The target, UPF0102 protein FJW86_11510 from Actinomycetota, poses a mixed chemical problem. An exposed strand rich in basic side chains runs into a greasy, aromatic loop, with an acidic patch nearby, so a binder faces backbone, hydrophobic surface and both signs of charge at once.

Target sequence: MGVGHVPPGTVRGQRPRPHVQGRQHRGAHKPQPMTSDARRRLGASGEDFAAAWYLERGYDLLDRNWRCNDGELDLVLGARRLVVFCEVKTRRSAAFGAPFEAVTFTKQRKLRTLAMRWLDAHPRRGINLRFDVASVYAPRGEQPTIEVIEAAF

Starting minibinder, 65 residues: MSEIEKQVKDLVERLAKIPGVEAKGEVLDDKNGNEVGEVYIRLPSGKIFEAHLDKDLKWSLTQIQ

Predicted starting complex, target first:
């Protein structure tokens, strides 16, 4: 009795990729590829840099610096049936002292609460949620770099 | 070196002398582009605190775990 294999052709590394017809996304700039030059010109803030990272990868920017009574969401990104909540940390220096993870259960819980509040204000159906962390290292006088941890929690 | 960075480094160095204490400090930008400091502190008990240095050089301390 042979064991059936999953057929080849399953999408490898498929990422959500929104349609690039961006004129219909009123809260965001038209989707367009951002070059290193464009990111440099916009890159006064780490959030600009992180937003560009997602836009280059086909996400739509749904909201930015959204506030409610319980706090603030840095970036809210959209893809096909997916909403991503991205926390952005902009560092001016290398870390000092012992290496240990600083993302805590309290912060994760707060971000999940804020995400639910955003969804209450922006009703959607049948969507998946993802929580990302973007660490932007932007020392003075140097070009910034970014690391994005998708599904960080 | 900014005053934020100086104070963050000083705190981390002092905490590092305490046996069983780990400290990690960073200089960050807030939403308005002001430099701020954060120091994460793990005690031997496993408790974690965040010490925040705001743009006006005022410290606050919060237990976060």
């Amino acid at each position: 009795m042979g064991v059936g294999h999953v057929p080849p052709g399953t999408v490898r590394g498929q990422r959500p990729r929104p349609h690039v017809q961006g004129r219909q996304h009123r809260g965001a700039h038209k989707p367009q590829p951002m070059t290193s030059d464009a990111r440099r010109r916009l890159g006064a803030s780490g959030e600009d840099f992180a937003a560009a990272w997602y836009l280059e990868r086909g996400y739509d920017l749904l909201d930015r610096n959204w506030r409610c009574n319980d706090g603030e969401l840095d970036l809210v990104l959209g893809a096909r049936r997916l909403v991503v909540f991205c926390e952005v940390k902009t560092r001016r220096s290398a870390a000092f002292g012992a290496p240990f993870e600083a993302v805590t259960f309290t912060k994760q819980r707060k971000l999940r609460t804020l995400a639910m509040r955003w969804l209450d204000a922006h009703p959607r159906r049948g969507i998946n949620l993802r929580f990302d962390v973007a660490s932007v290292y932007a020392p003075r006088g140097e070009q910034p770099t970014i690391e994005v941890i998708e599904a960080a929690f | 070196m900014s005053e934020i960075e100086k104070q963050v480094k000083d705190l981390v160095e002092r905490l590092a002398k305490i046996p069983g204490v780990e400290a990690k400090g960073e200089v960050l930008d807030d939403k308005n582009g002001n430099e701020v400091g954060e120091v994460y502190i793990r005690l031997p008990s496993g408790k974690i605190f965040e010490a925040h240095l705001d743009k006006d050089l005022k410290w606050s301390l919060t237990q976060i775990q």

All structures and effects on binding described here are computed, not measured.

The binder's first strand pairs with the backbone of target T90, R92, F96 and A98, while its helix covers target F96. Binder E26 forms a salt bridge with target K89, and binder K31 reaches the target's acidic E47, E72 and D74. Each mutant is made from the best binder so far, called the parent, and compared with it.

With K to Y at position 24, predicted affinity increases. The lysine on the first strand lies against target A95 and F100, and the tyrosine adds G97, A98 and P99. A broad ring probably suits this nonpolar loop better than a charged chain, even though binder A23 loses its backbone hydrogen bond to target A98. Y24 is carried forward.

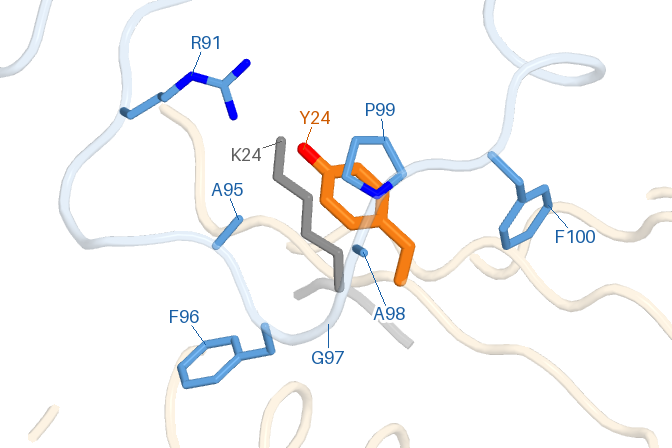
K to Y at position 24 beside target A95 to F100, with the old side chain gray, the new one orange and target residues blue. Each close-up shows one of several predicted models, with close polar atoms joined by dashes; the text follows the consensus of the predictions, so the two can differ.

Combining E to V at position 26, V to E at position 27 and E to I at position 35 makes the modelled interaction weaker. Salt bridges from positions 26 and 35 to target K89 and R140 disappear. Binder E27 hydrogen-bonds to target S93 and binder E38 takes over K89, apparently without making up the loss.

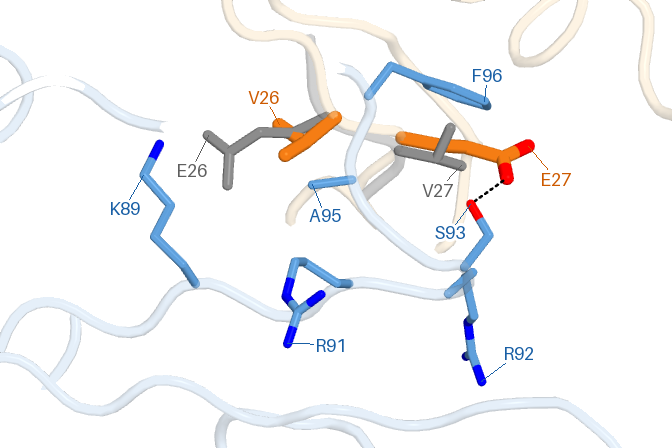
E to V at position 26 and V to E at position 27, near target K89, R91, R92 and S93.

The next mutant carries D to E at position 29, E to W at position 35 and I to T at position 41, and the modelled interface improves. The longer acid gives up a salt bridge with target R92 but reaches S45 and hydrogen-bonds to the G46 backbone. The tryptophan trades a bridge with target R140 for packing across T90, R91 and R92, while position 41 only grazes target F100 either way. Reach and coverage plausibly help, though no substitution is isolated. All three join the parent.

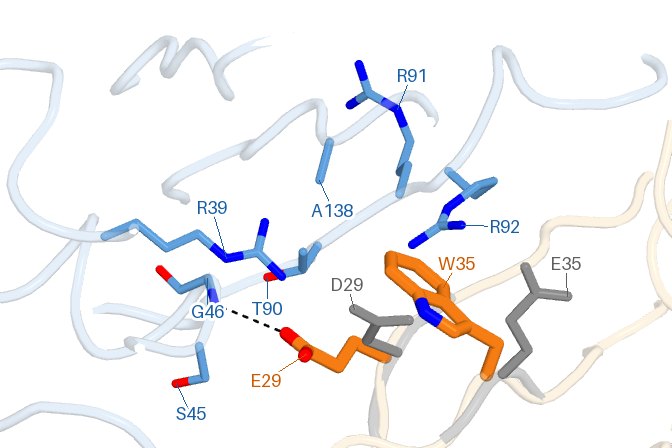
D to E at position 29 and E to W at position 35, with target S45, G46 and T90 to R92.

After K to H at position 9, E to H at position 29 and W to E at position 35, predicted binding is much weaker. Binder H9 still covers target F96, but H29 loses target S45 and G46. Binder E35 forms a salt bridge with target R92, which seems a poor exchange for the ring's broader packing.

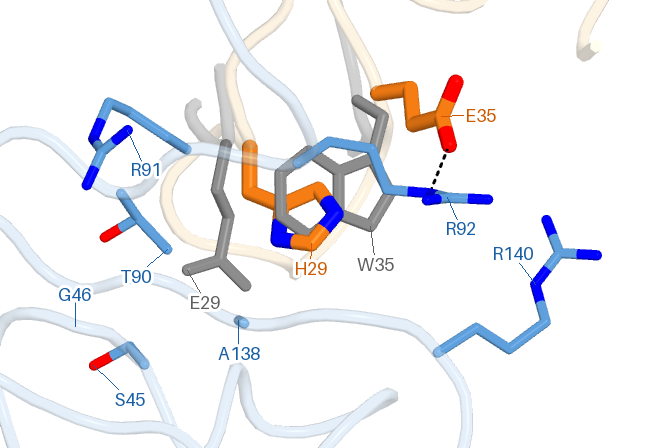
E to H at position 29 and W to E at position 35, near target S45, G46 and R92.

H to D at position 52 is predicted to be tolerated, with essentially no change. Neither side chain on this third-strand site makes lasting contact with the target, and the parent keeps histidine.

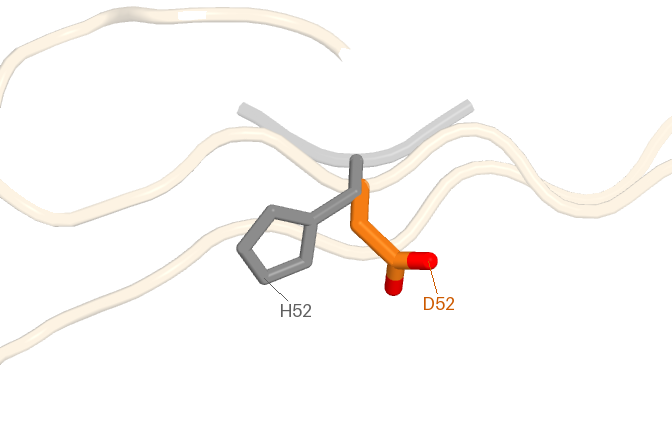
H to D at position 52, with no target residue close enough to draw.

When L to W at position 28 accompanies R to M at position 42 and I to N at position 64, predicted affinity decreases sharply. The tryptophan keeps leucine's contact with target K89 but loses R91, and neighbouring binder E29 lets go of target S45 and G46. Contacts at 42 and 64 are unchanged, so the bulky ring may be unsettling the first strand.

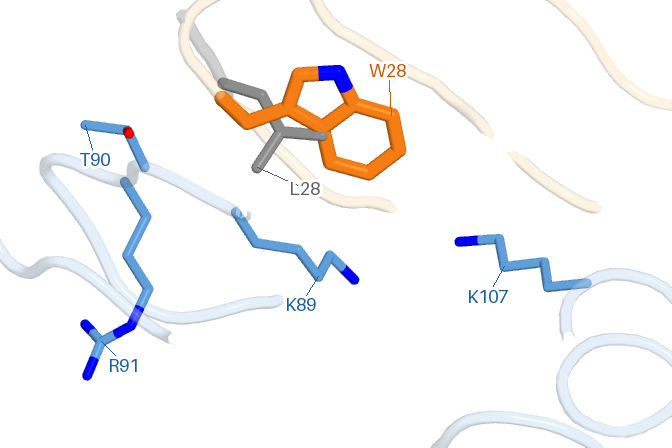
L to W at position 28, beside target K89, T90 and R91.

Together, K to E at position 31, W to E at position 35 and Y to Q at position 40 are predicted to be very damaging. Charge reversal in the binder's loop removes salt bridges to target E47 and D74, which presumably repel the new acid. Tryptophan's packing also goes, and position 40 exchanges target V103 and K107 for F100. Any of these could contribute.

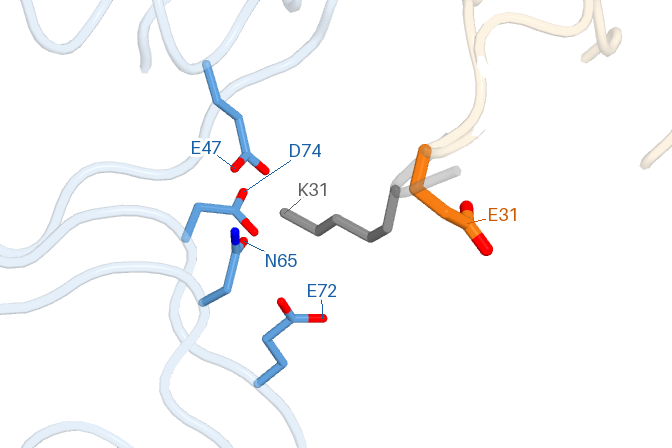
K to E at position 31, with target E47, N65, E72 and D74.

A mutant with A to Q at position 16, E to H at position 38 and H to D at position 52 shows stronger predicted binding. Direct contacts explain little: binder Q16 only brushes target G97, and H38 and D52 have no stable partner. However, binder E50 gains a salt bridge with target K107, perhaps because E38 no longer competes for that lysine. This mutant becomes the parent.

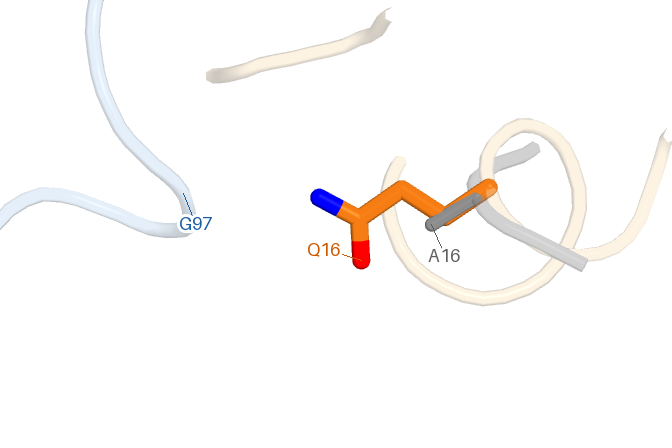
A to Q at position 16, near target G97.

V to T at position 8 leaves predicted affinity about the same. Both similarly shaped side chains rest against target F96 from the binder's helix. The parent retains valine.

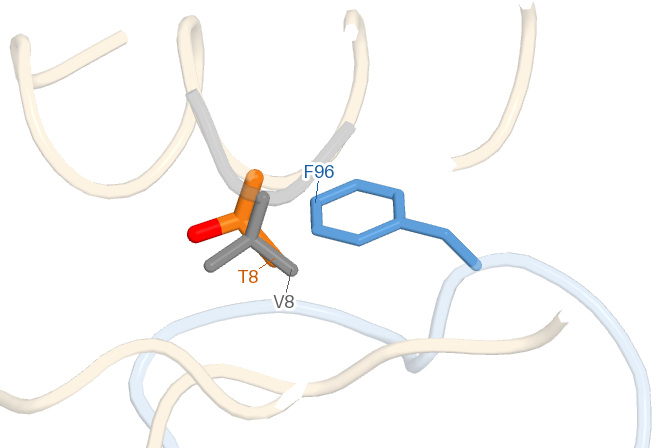
V to T at position 8, beside target F96.

With E to S at position 26, the modelled interface deteriorates severely. The mutant cannot be placed reliably on the target, so its contacts are unknown. Serine lacks the charge and reach that pair the parent's glutamate with target K89, suggesting that this bridge helps anchor the strand.

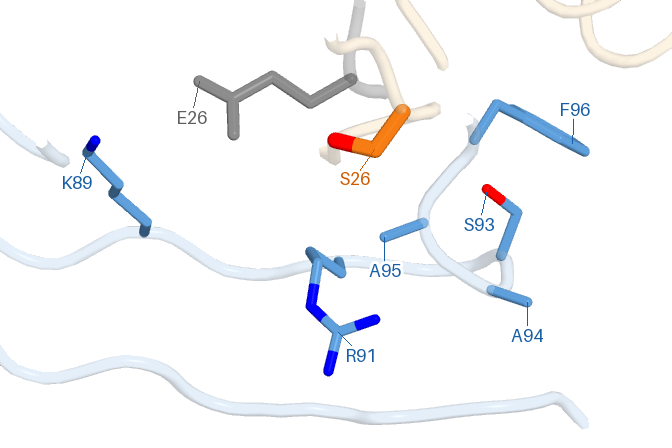
E to S at position 26, with target K89, R91 and S93 to F96.

The modelled interaction gets much weaker with E to Q at position 5, E to L at position 22 and Y to L at position 24. Binder Q5 preserves the hydrogen bond to target S93, but L22 loses target F100. Where tyrosine spans target G97 to F100 and V103, L24 holds only F100, hinting that hydrophobicity alone cannot replace the ring.

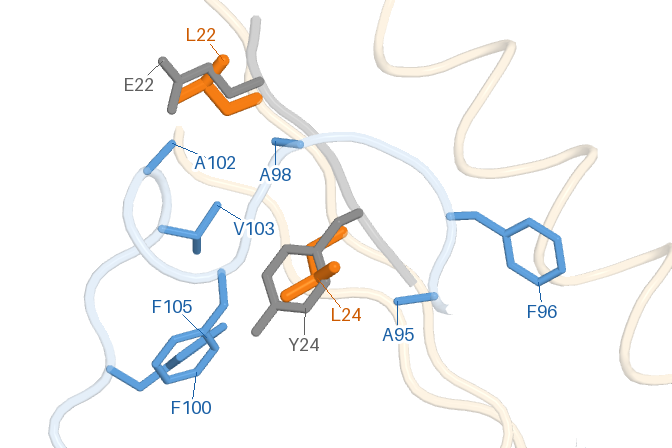
E to L at position 22 and Y to L at position 24, near target A98, F100 and V103.

E to M at position 50 is predicted to be highly damaging. The third-strand salt bridge with target K107 vanishes, methionine finds no lasting contact, and binder Y24 slips off target V103. As a lone substitution, this supports a need for negative charge here.

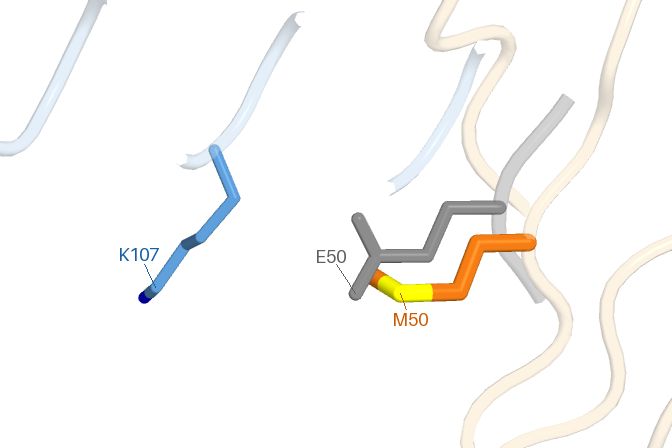
E to M at position 50, beside target K107.

For E to D at position 29, W to E at position 35 and Y to F at position 40, predicted binding is far weaker. The shorter acid bridges to target R92 instead of reaching S45 and G46, and binder E35 scarcely meets R92. Phenylalanine keeps the packing against target V103 and K107 but lacks the hydroxyl to hydrogen-bond with K107. These costs cannot be separated.

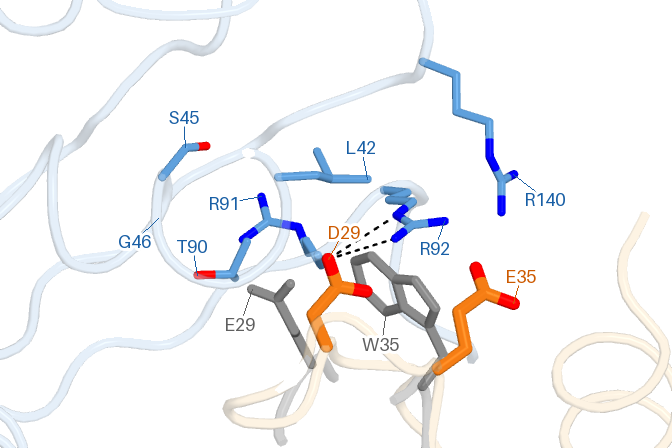
E to D at position 29 and W to E at position 35, with target S45, G46 and T90 to R92.

On changing Y to E at position 24, predicted affinity decreases greatly. Glutamate retains target A98, P99 and F100 but loses G97 and V103, while binder E50 loses its bridge to target K107. Burying a carboxylate against this nonpolar loop is probably costly.

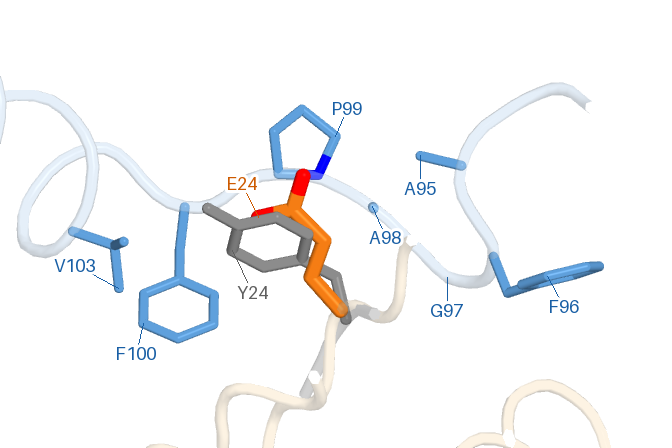
Y to E at position 24, against target A95 to F100 and V103.

With L to V at position 28, E to A at position 29 and Y to D at position 40, the modelled interface deteriorates. Each side chain shrinks and apparently falls short: valine loses target R91, alanine loses S45 and G46, and aspartate meets F100 in place of V103 and K107. A new bridge from binder E26 to target R91 does not compensate.

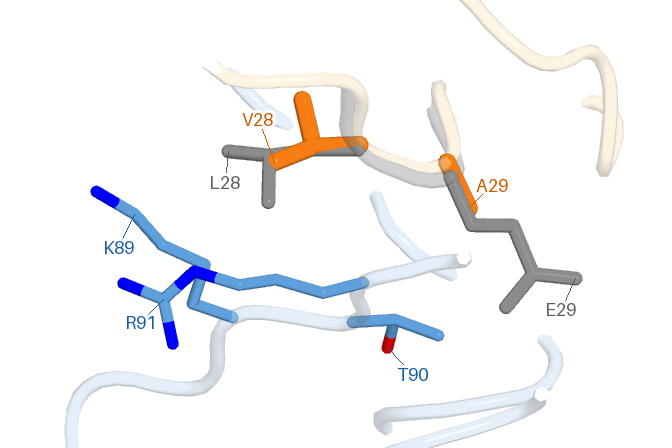
L to V at position 28 and E to A at position 29 near target K89 to R91, with the old binder laid onto the new pose.

Introducing E to H at position 5, G to I at position 25 and I to L at position 48 makes predicted binding much weaker, and no dependable bound arrangement emerges. In the parent, these positions meet target S93, F96 and A102 respectively. Isoleucine may crowd the backbone pairing that glycine makes with F96, but this is conjecture.

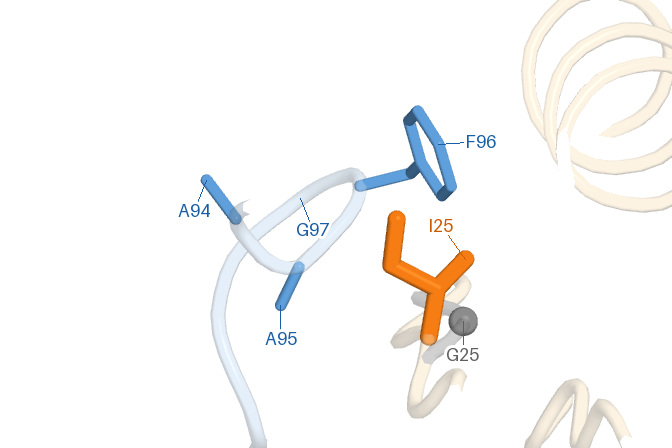
G to I at position 25 near target A94 to G97, with the mutant laid onto the parent's pose.

Following L to F at position 28, the modelled interaction gets weaker. Phenylalanine keeps target K89 but loses R91, as tryptophan and valine do, and binder E50 parts from target K107. Since both larger and smaller residues lose R91, leucine's shape seems to matter.

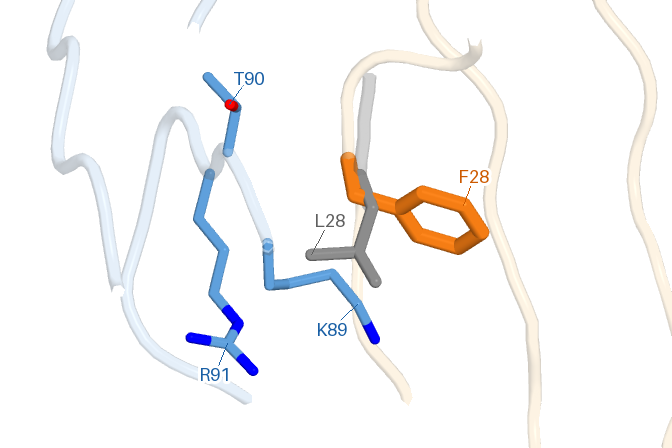
L to F at position 28, beside target K89, T90 and R91.

The best design is therefore the parent carrying Q16, Y24, E29, W35, H38, T41 and D52. Its interface is modelled with confidence, and its predicted binding is far stronger than that of the starting binder.

Final sequence: MSEIEKQVKDLVERLQKIPGVEAYGEVLEDKNGNWVGHVYTRLPSGKIFEADLDKDLKWSLTQIQ

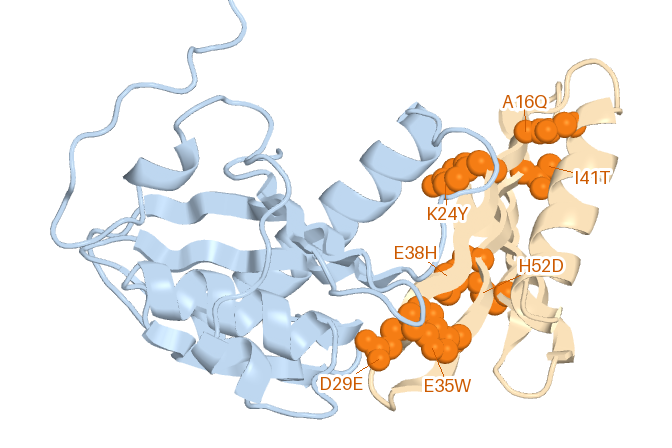
The final complex, with the target pale blue, the binder pale orange and side chains that differ from the start as orange spheres.

The predictions favor a binder whose first strand pairs with the target backbone through G25 and E29, with a helix covering target F96. They favor an aromatic ring at binder position 24 over the nonpolar loop, leucine at 28 across target K89 and R91, and acids at 26 and 50 facing target K89 and K107. Single substitutions support each of these four side-chain preferences.

With less certainty, because the evidence comes from combined substitutions, they favor glutamate at 29 reaching target G46, lysine at 31 in the acidic patch, tryptophan at 35 over target T90 to R92, and tyrosine at 40 against target V103 and K107. Binder positions 8 and 52 appear to allow some variation. The models argue against charge at 24, rings at 28 and neutral residues at 26 or 50, and tentatively against bulk at 25 or an acid at 31.